# A minibinder on the sheet edge of a fungal lectin domain

The edge of a β-sheet poses a mixed chemical problem. Its backbone amides and carbonyls need hydrogen-bond partners in register, while the side chains alongside, some greasy and some charged, each need a compatible neighbor. Here that edge belongs to a calcium-mediated lectin domain-containing protein from Ophiocordycipitaceae.

Target sequence: MPAKVHISANKAIISGASGNFRSATIKANADVLQLVTIRVDETDFRFTGMGEADKIIGSTQLPDSFDKIEVTSEFVDGQKARPSVELRNMGFSSLGAGGKLVIVAENGDDESFDDTIIEFHA

Starting design, a 78-residue minibinder: RKLELKLKRKKKGSKLIVRVDGKEVKKVEAKLTKDDFPVKIKVKKTIFFFNFDAKLSNEEILEKLNIVLNIYIDDLLQ

Predicted starting complex, target first:
């Protein structure tokens, strides 16, 4: 069954994805620290970084089994986290062994929709 | 709540000590060197990944860690 993605503001809920994804990679295109939380059931994987040219700021292997993944995207403004203004589901590539799901985030300072890129790989 | 971070230099790298309200946070699994990026910190059910510029000084790294770990201070107390 393909994964289902529900986006609301700076959050994405991914369900039906158990066994579909082995890893996640987080990339940034921003001059402020990006804060990405990937919650797999009760475990939080929190990524922090910044850069350009799709800078990889972290990656992790995912558990073999889980009910859902919740993605939260934020960025540092001064001493506080601010929510990204919008996430977008850029879709699935399910062909062959290279399948992935891509979610992107916009901080609200331009319209690039690449301040944060979150990739779930099969 | 008051977060305190101390970076201890060792021959094999740096060690991070984390205190909240004067109490050391137990089971902090971290190793910080200028060659270890991204840096991984595990505290109970939270795993932090920090990717900072490898050329940052220890003071600059601690400044950024202080900001981010204050944002997530409840994770340090879970």
């Amino acid at each position: 069954m393909p994964a289902k993605v529900h986006i609301s503001a700076n959050k994405a809920i991914i369900s039906g994805a158990s066994g579909n994804f082995r890893s996640a990679t987080i990339k940034a295109n921003a001059d402020v620290l990006q804060l990405v939380t990937i919650r797999v059931d009760e475990t939080d994987f929190r990524f922090t970084g910044m850069g350009e040219a799709d800078k990889i700021i972290g990656s992790t292997q995912l558990p073999d089994s889980f009910d859902k993944i919740e993605v939260t995207s934020e960025f540092v403004d001064g001493q506080k986290a601010r929510p990204s203004v919008e996430l977008r589901n850029m879709g699935f590539s399910s062909l062959g062994a290279g399948g992935k799901l891509v979610i992107v985030a916009e901080n609200g300072d331009d319209e690039s929709f690449d301040d944060t890129i979150i990739e779930f790989h099969a | 709540r008051k977060l305190e971070l101390k970076l201890k230099r060792k021959k094999k790298g740096s060690k991070l000590i984390v205190r909240v309200d004067g109490k050391e946070v137990k089971k902090v699994e971290a190793k910080l060197t200028k060659d270890d990026f991204p840096v991984k910190i595990k505290v109970k059910k939270t795993i932090f990944f920090f990717n900072f510029d490898a050329k940052l000084s220890n003071e600059e790294i601690l400044e950024k860690l202080n900001i981010v770990l204050n944002i997530y201070i409840d994770d340090l107390l879970q």

All structures and binding outcomes here are computed, not measured.

The starting binder pairs a strand with the target's Asp44 to Thr48 and lays a helix across the neighboring side chains. Each candidate is built on, and compared with, the baseline, meaning the best design so far. Swapped residues always belong to the binder.

## The paired strand and its loop

Carrying Phe49→Tyr and Phe52→Arg, the binder is predicted to bind about as well as the baseline. On the strand, Tyr49 keeps the backbone hydrogen bonds to the target's Arg46 and Thr48 and still rests on Phe47, but gives up Phe45 and Thr60. Phe52 only grazes the target, and Arg52 finds no lasting partner. Neither swap is kept.

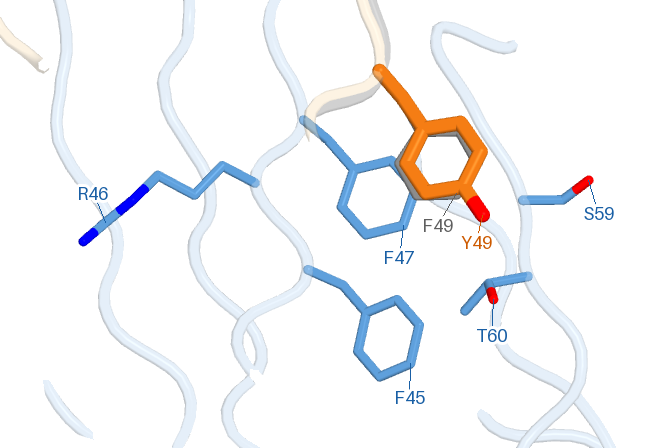
Phe49→Tyr beside the target's Phe45, Phe47 and Thr60, with the old side chain gray, the new one orange and target residues blue. Throughout, dashed lines are the polar contacts of just the one model drawn; only those that persist from model to model count as bonds in the text.

Note on Lys45→Glu: predicted binding stays put. This loop residue trades its salt bridge with the target's Glu42 for a hydrogen bond to Thr43, while its backbone bond to Asp44 survives. The salt bridge appears replaceable, but the baseline keeps lysine.

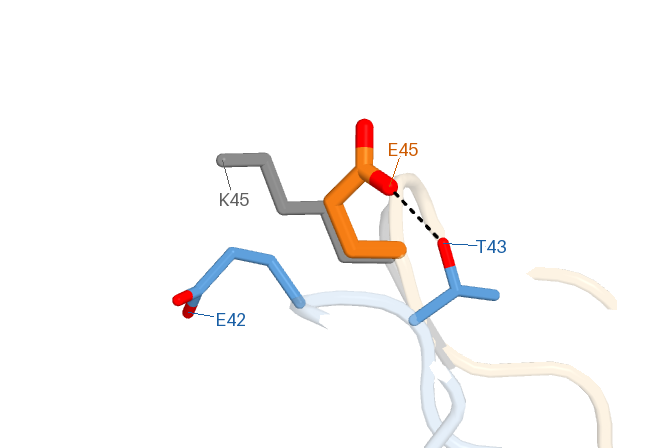
Lys45→Glu with the target's Glu42 and Thr43.

## Along the helix

In complex with the target, the candidate with Val68→Leu and Ile71→Phe has much lower predicted affinity. Leu68 stays on the target's Thr48 but touches Leu33 instead of Leu35. Phe71 adds Leu35, Val76 and Gln79 to the Lys80 and Ala81 that isoleucine covers, and the binder's Ile67 loses Gln79. Enlarging both residues may shift the helix, though neither can be blamed alone.

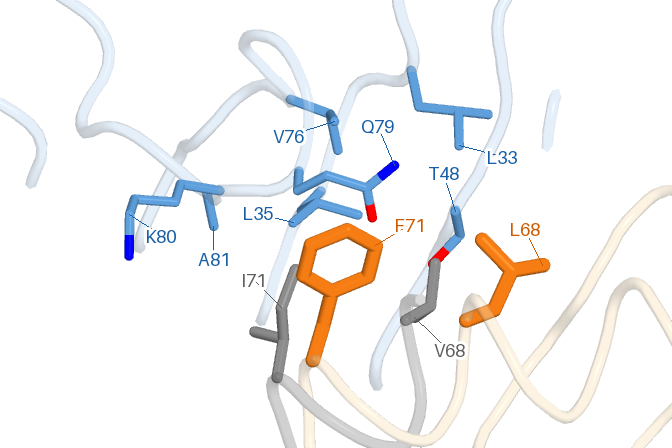
Val68→Leu and Ile71→Phe among the target's Leu33, Leu35, Thr48, Val76 and Gln79 to Ala81.

All told, the Ile67→Trp candidate is predicted to bind more weakly. Isoleucine rests on the target's Gln79, and the indole adds a hydrogen bond there and reaches Val76. Meanwhile the binder's Val68 leaves target Leu35 and its Ile71 leaves Lys80, so the large ring may gain its contacts at its neighbors' expense.

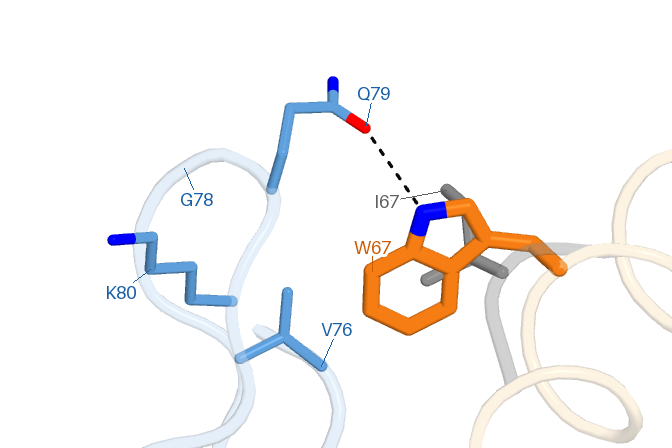
Ile67→Trp near the target's Val76 and Gln79.

With Ile71→Trp, modelled binding is essentially unchanged. The ring keeps the target's Ala81, drops Lys80, and both touches and hydrogen-bonds to Glu74, which also gains a bond from the binder's Tyr72. There seems to be room for a large residue here, but no net reward, and Ile71 stays.

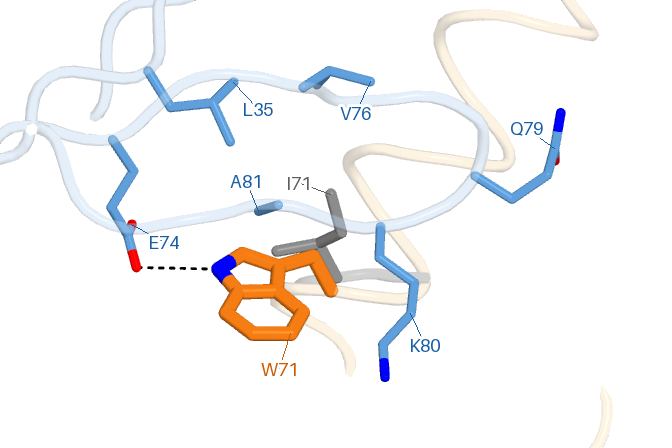
Ile71→Trp with the target's Glu74, Lys80 and Ala81.

Note on Leu77→Ile: computed binding holds level. Neither isomer makes steady contact with the target from this far end of the helix, which fits the outcome. The baseline is still the starting design.

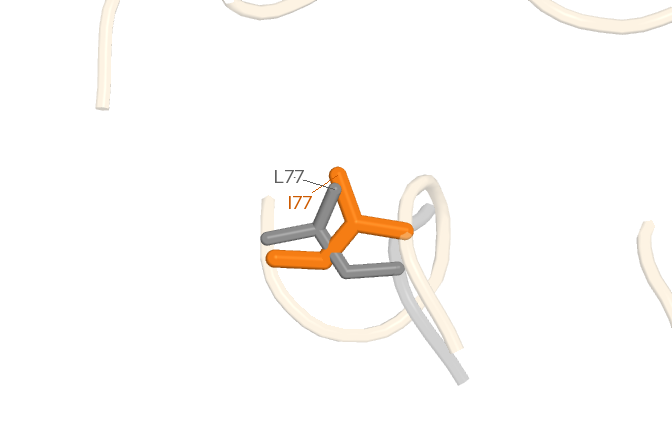
Leu77→Ile, with no target residue close enough to be drawn.

## Where the loop meets the strand

For the complex, Lys45→Ile with Phe48→Tyr is a strongly affinity-reducing change in the prediction. Ile45 loses both the salt bridge to the target's Glu42 and the backbone bond to Asp44, while Tyr48 lies on Arg46 as phenylalanine does. Since Glu45 manages without the salt bridge, the backbone bond is the likelier loss to matter, although the added hydroxyl at 48 may also contribute.

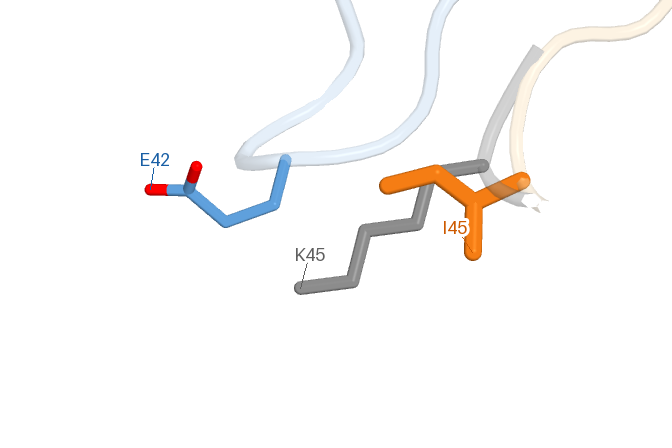
Lys45→Ile next to the target's Glu42.

Overall, the Thr46→Ala candidate is expected to bind more weakly. Threonine, at the start of the strand, sits against the target's Asp44 and Arg46, whereas alanine only brushes Asp44. The swap removes packing and also a β-branched residue, a shape that generally favors strands.

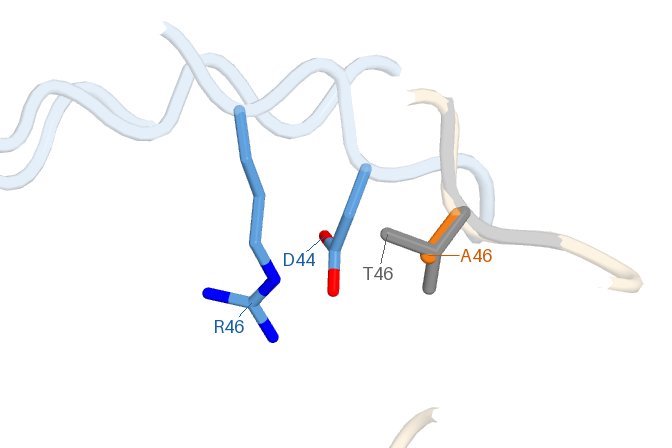
Thr46→Ala facing the target's Asp44 and Arg46.

Carrying Thr46→Trp, the binder is greatly impaired in predicted binding. The ring touches the target's Asp44 but not Arg46. The binder's Lys45 loses its salt bridge and its backbone bond, and Phe49 comes off target Phe45, suggesting that the bulk pries this end of the strand loose.

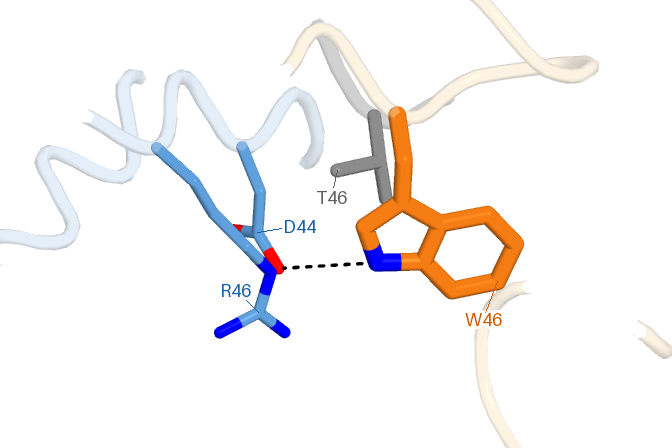
Thr46→Trp by the target's Asp44 and Arg46.

Note on Thr46→Glu: predicted binding falls sharply. Glutamate forms a salt bridge with the target's Arg46, but also brings its negative charge close to Asp44. The binder's Lys45 and Ile47 both lose their backbone bonds to Asp44, and the Glu42 salt bridge goes too. Threonine is retained, probably suiting this spot because it fills the space without bulk or charge.

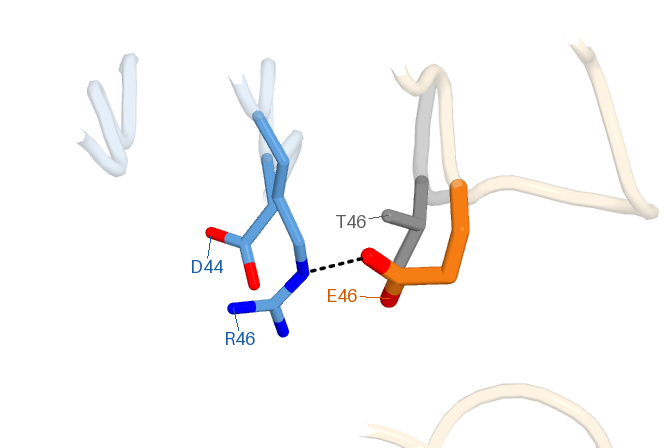
Thr46→Glu with the target's Asp44 and Arg46.

## The helix face over the sheet

In the modelled complex, Val68→Phe is an affinity-enhancing change. The ring keeps valine's contacts with the target's Leu35 and Thr48 and extends to Arg46 and Phe47. The binder's Ile67 also gains target Val76, and its Tyr72 bonds to Glu74. Broader coverage of the sheet may help in this setting, and the candidate becomes the baseline.

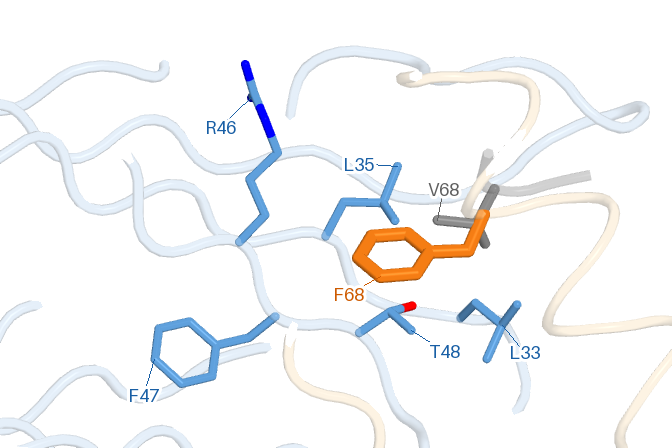
Val68→Phe over the target's Leu35, Arg46, Phe47 and Thr48.

All told, the Tyr72→Gln candidate is predicted to bind far more weakly. Tyrosine lies against the target's Arg46 and hydrogen-bonds to Glu74. With glutamine, no reliable bound arrangement emerges, so new contacts cannot be read. An aromatic face against arginine is plausibly what the flexible amide cannot replace.

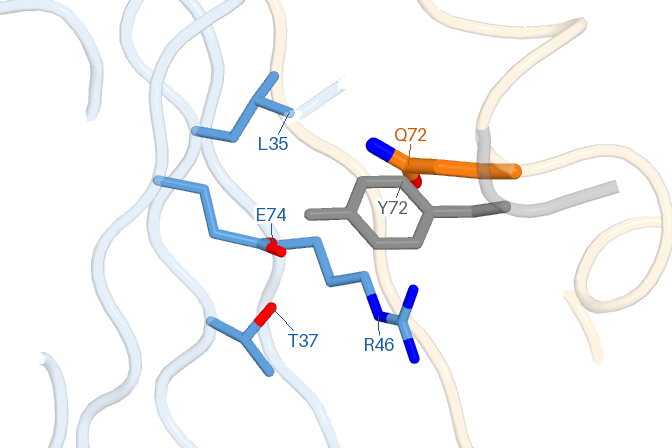
Tyr72→Gln near the target's Arg46 and Glu74.

With Ile71→Leu, expected binding matches the baseline's. Leucine keeps the target's Lys80 and Ala81 and adds Leu35, while the binder's Tyr72 loses its bond to Glu74. Position 71 again looks tolerant, and that hydrogen bond looks dispensable. Isoleucine remains.

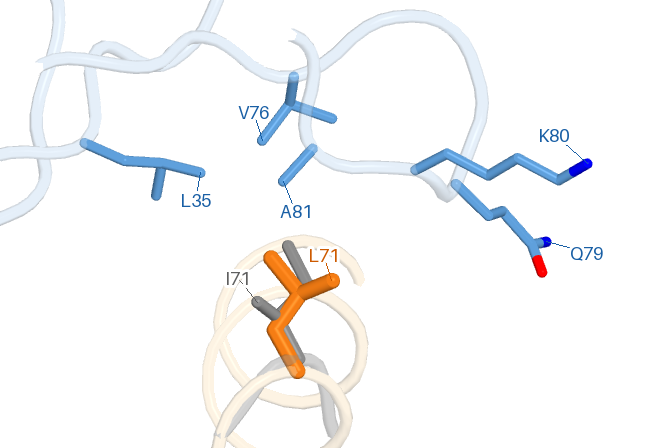
Ile71→Leu among the target's Leu35, Lys80 and Ala81.

## Strand and helix together

Note on Ile47→Trp with Phe68→Asn: predicted binding drops steeply. In the baseline, Ile47 bonds through its backbone to the target's Asp44 and Arg46 and touches Phe45, while Phe68 covers the sheet. The candidate has no trustworthy placement on the target. Bulk on the strand, a polar group in a greasy contact, or both could be responsible.

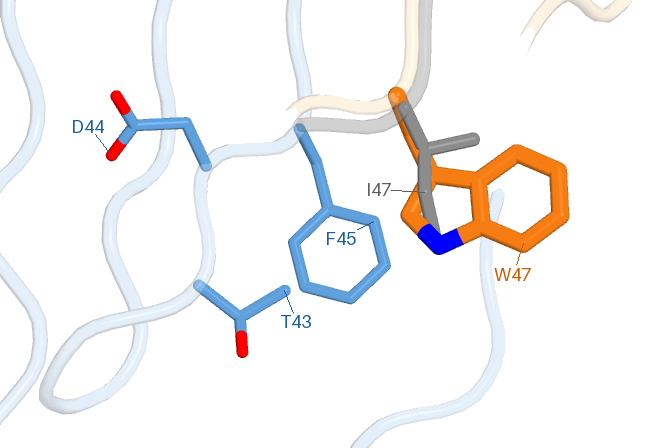
Ile47→Trp beside the target's Thr43, Asp44 and Phe45.

For the binder on its target, Arg1→Asn with Ile47→Thr raises predicted affinity. Position 1, in a loop, makes no steady contact as either residue. Thr47 preserves the β-branched shape and the backbone bonds to the target's Asp44 and Arg46, but no longer packs against Phe45. The contacts do not explain the gain, and neither swap is tested alone. Both join Phe68 in the baseline.

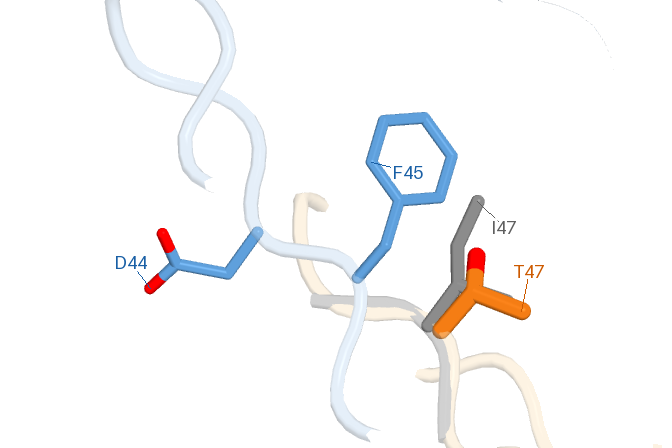
Ile47→Thr next to the target's Asp44 and Phe45.

Taken as a whole, the Phe49→His candidate binds more weakly in the prediction. Histidine keeps the backbone bonds and the target's Phe47 but loses Phe45 and Thr60, and the binder's Phe52 slips off target Gly49 and Met50. The earlier Tyr49 candidate also loses Phe45 and Thr60 with no evident cost, so the smaller, more polar ring may itself be the problem.

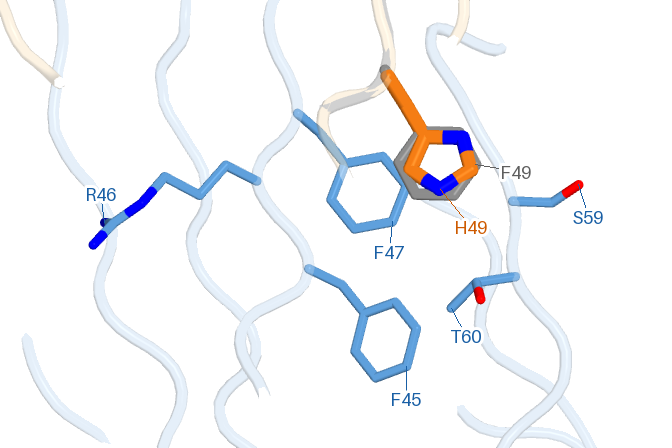
Phe49→His among the target's Phe45, Phe47 and Thr60.

Carrying Phe68→Val, the binder is improved in predicted binding. Valine holds the target's Leu35 and Thr48 but gives up Arg46 and Phe47, and the binder's Phe52 loses target Leu33, Gly49 and Met50. These losses do not account for the gain. The swap undoes an earlier improvement, now with Asn1 and Thr47 present, so the preference at 68 may depend on the rest of the binder. Val68 enters the baseline.

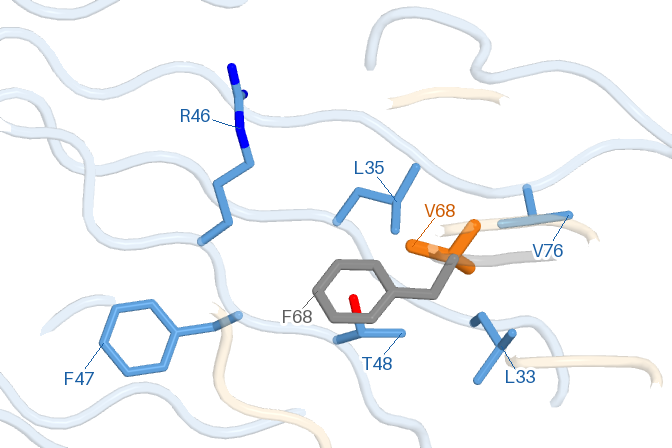
Phe68→Val over the target's Leu35, Arg46, Phe47 and Thr48.

Note on Phe50→Tyr with Lys64→Tyr: computed binding goes down. On the strand, Tyr50 rests on the target's Thr48 just as phenylalanine does. On the helix, Tyr64 keeps lysine's contact with Leu33 and adds Met50. The contacts show no cause for the decline, and neither swap is kept.

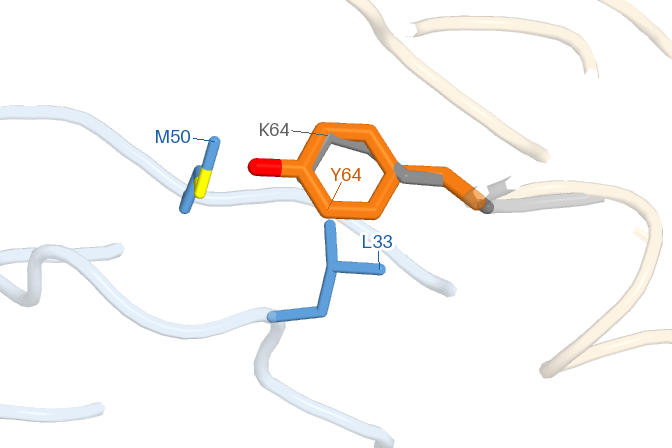
Lys64→Tyr near the target's Leu33 and Met50.

## What this site wants

The best design is the starting binder with Arg1→Asn and Ile47→Thr. Its predicted binding is far better than the start's, and its interface is modelled with confidence.

Final sequence: NKLELKLKRKKKGSKLIVRVDGKEVKKVEAKLTKDDFPVKIKVKKTTFFFNFDAKLSNEEILEKLNIVLNIYIDDLLQ

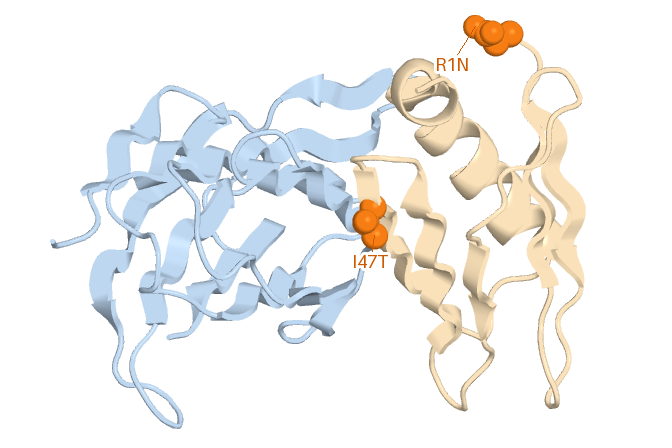
The final complex, with the target pale blue, the binder pale orange and side chains that differ from the start as orange spheres.

The predictions favor unbroken backbone pairing from binder positions 45, 47, 49 and 51 to the target's Asp44, Arg46 and Thr48. Along that stretch they favor lysine or glutamate at 45, compact, uncharged threonine at 46, and phenylalanine over histidine at 49, against the target's Phe47. Threonine at 47 is supported only together with Asn1.

The target's Arg46 is the hub of the side-chain contacts, met by the binder's Thr46, Phe48 and Tyr72 and by a salt bridge from Asp75. The predictions favor keeping the aromatic ring at 72. Elsewhere on the helix they favor isoleucine at 67 and a hydrophobic residue at 68 over the target's Leu35 and Thr48, valine in the final context. Position 71 accepts isoleucine, leucine or tryptophan.

The swaps to avoid, by these predictions, are alanine, tryptophan or glutamate at 46, tryptophan at 67, glutamine at 72, and the pairing of Leu68 with Phe71. Extra side-chain contacts are a poor trade when they loosen the backbone pairing at the target's Asp44.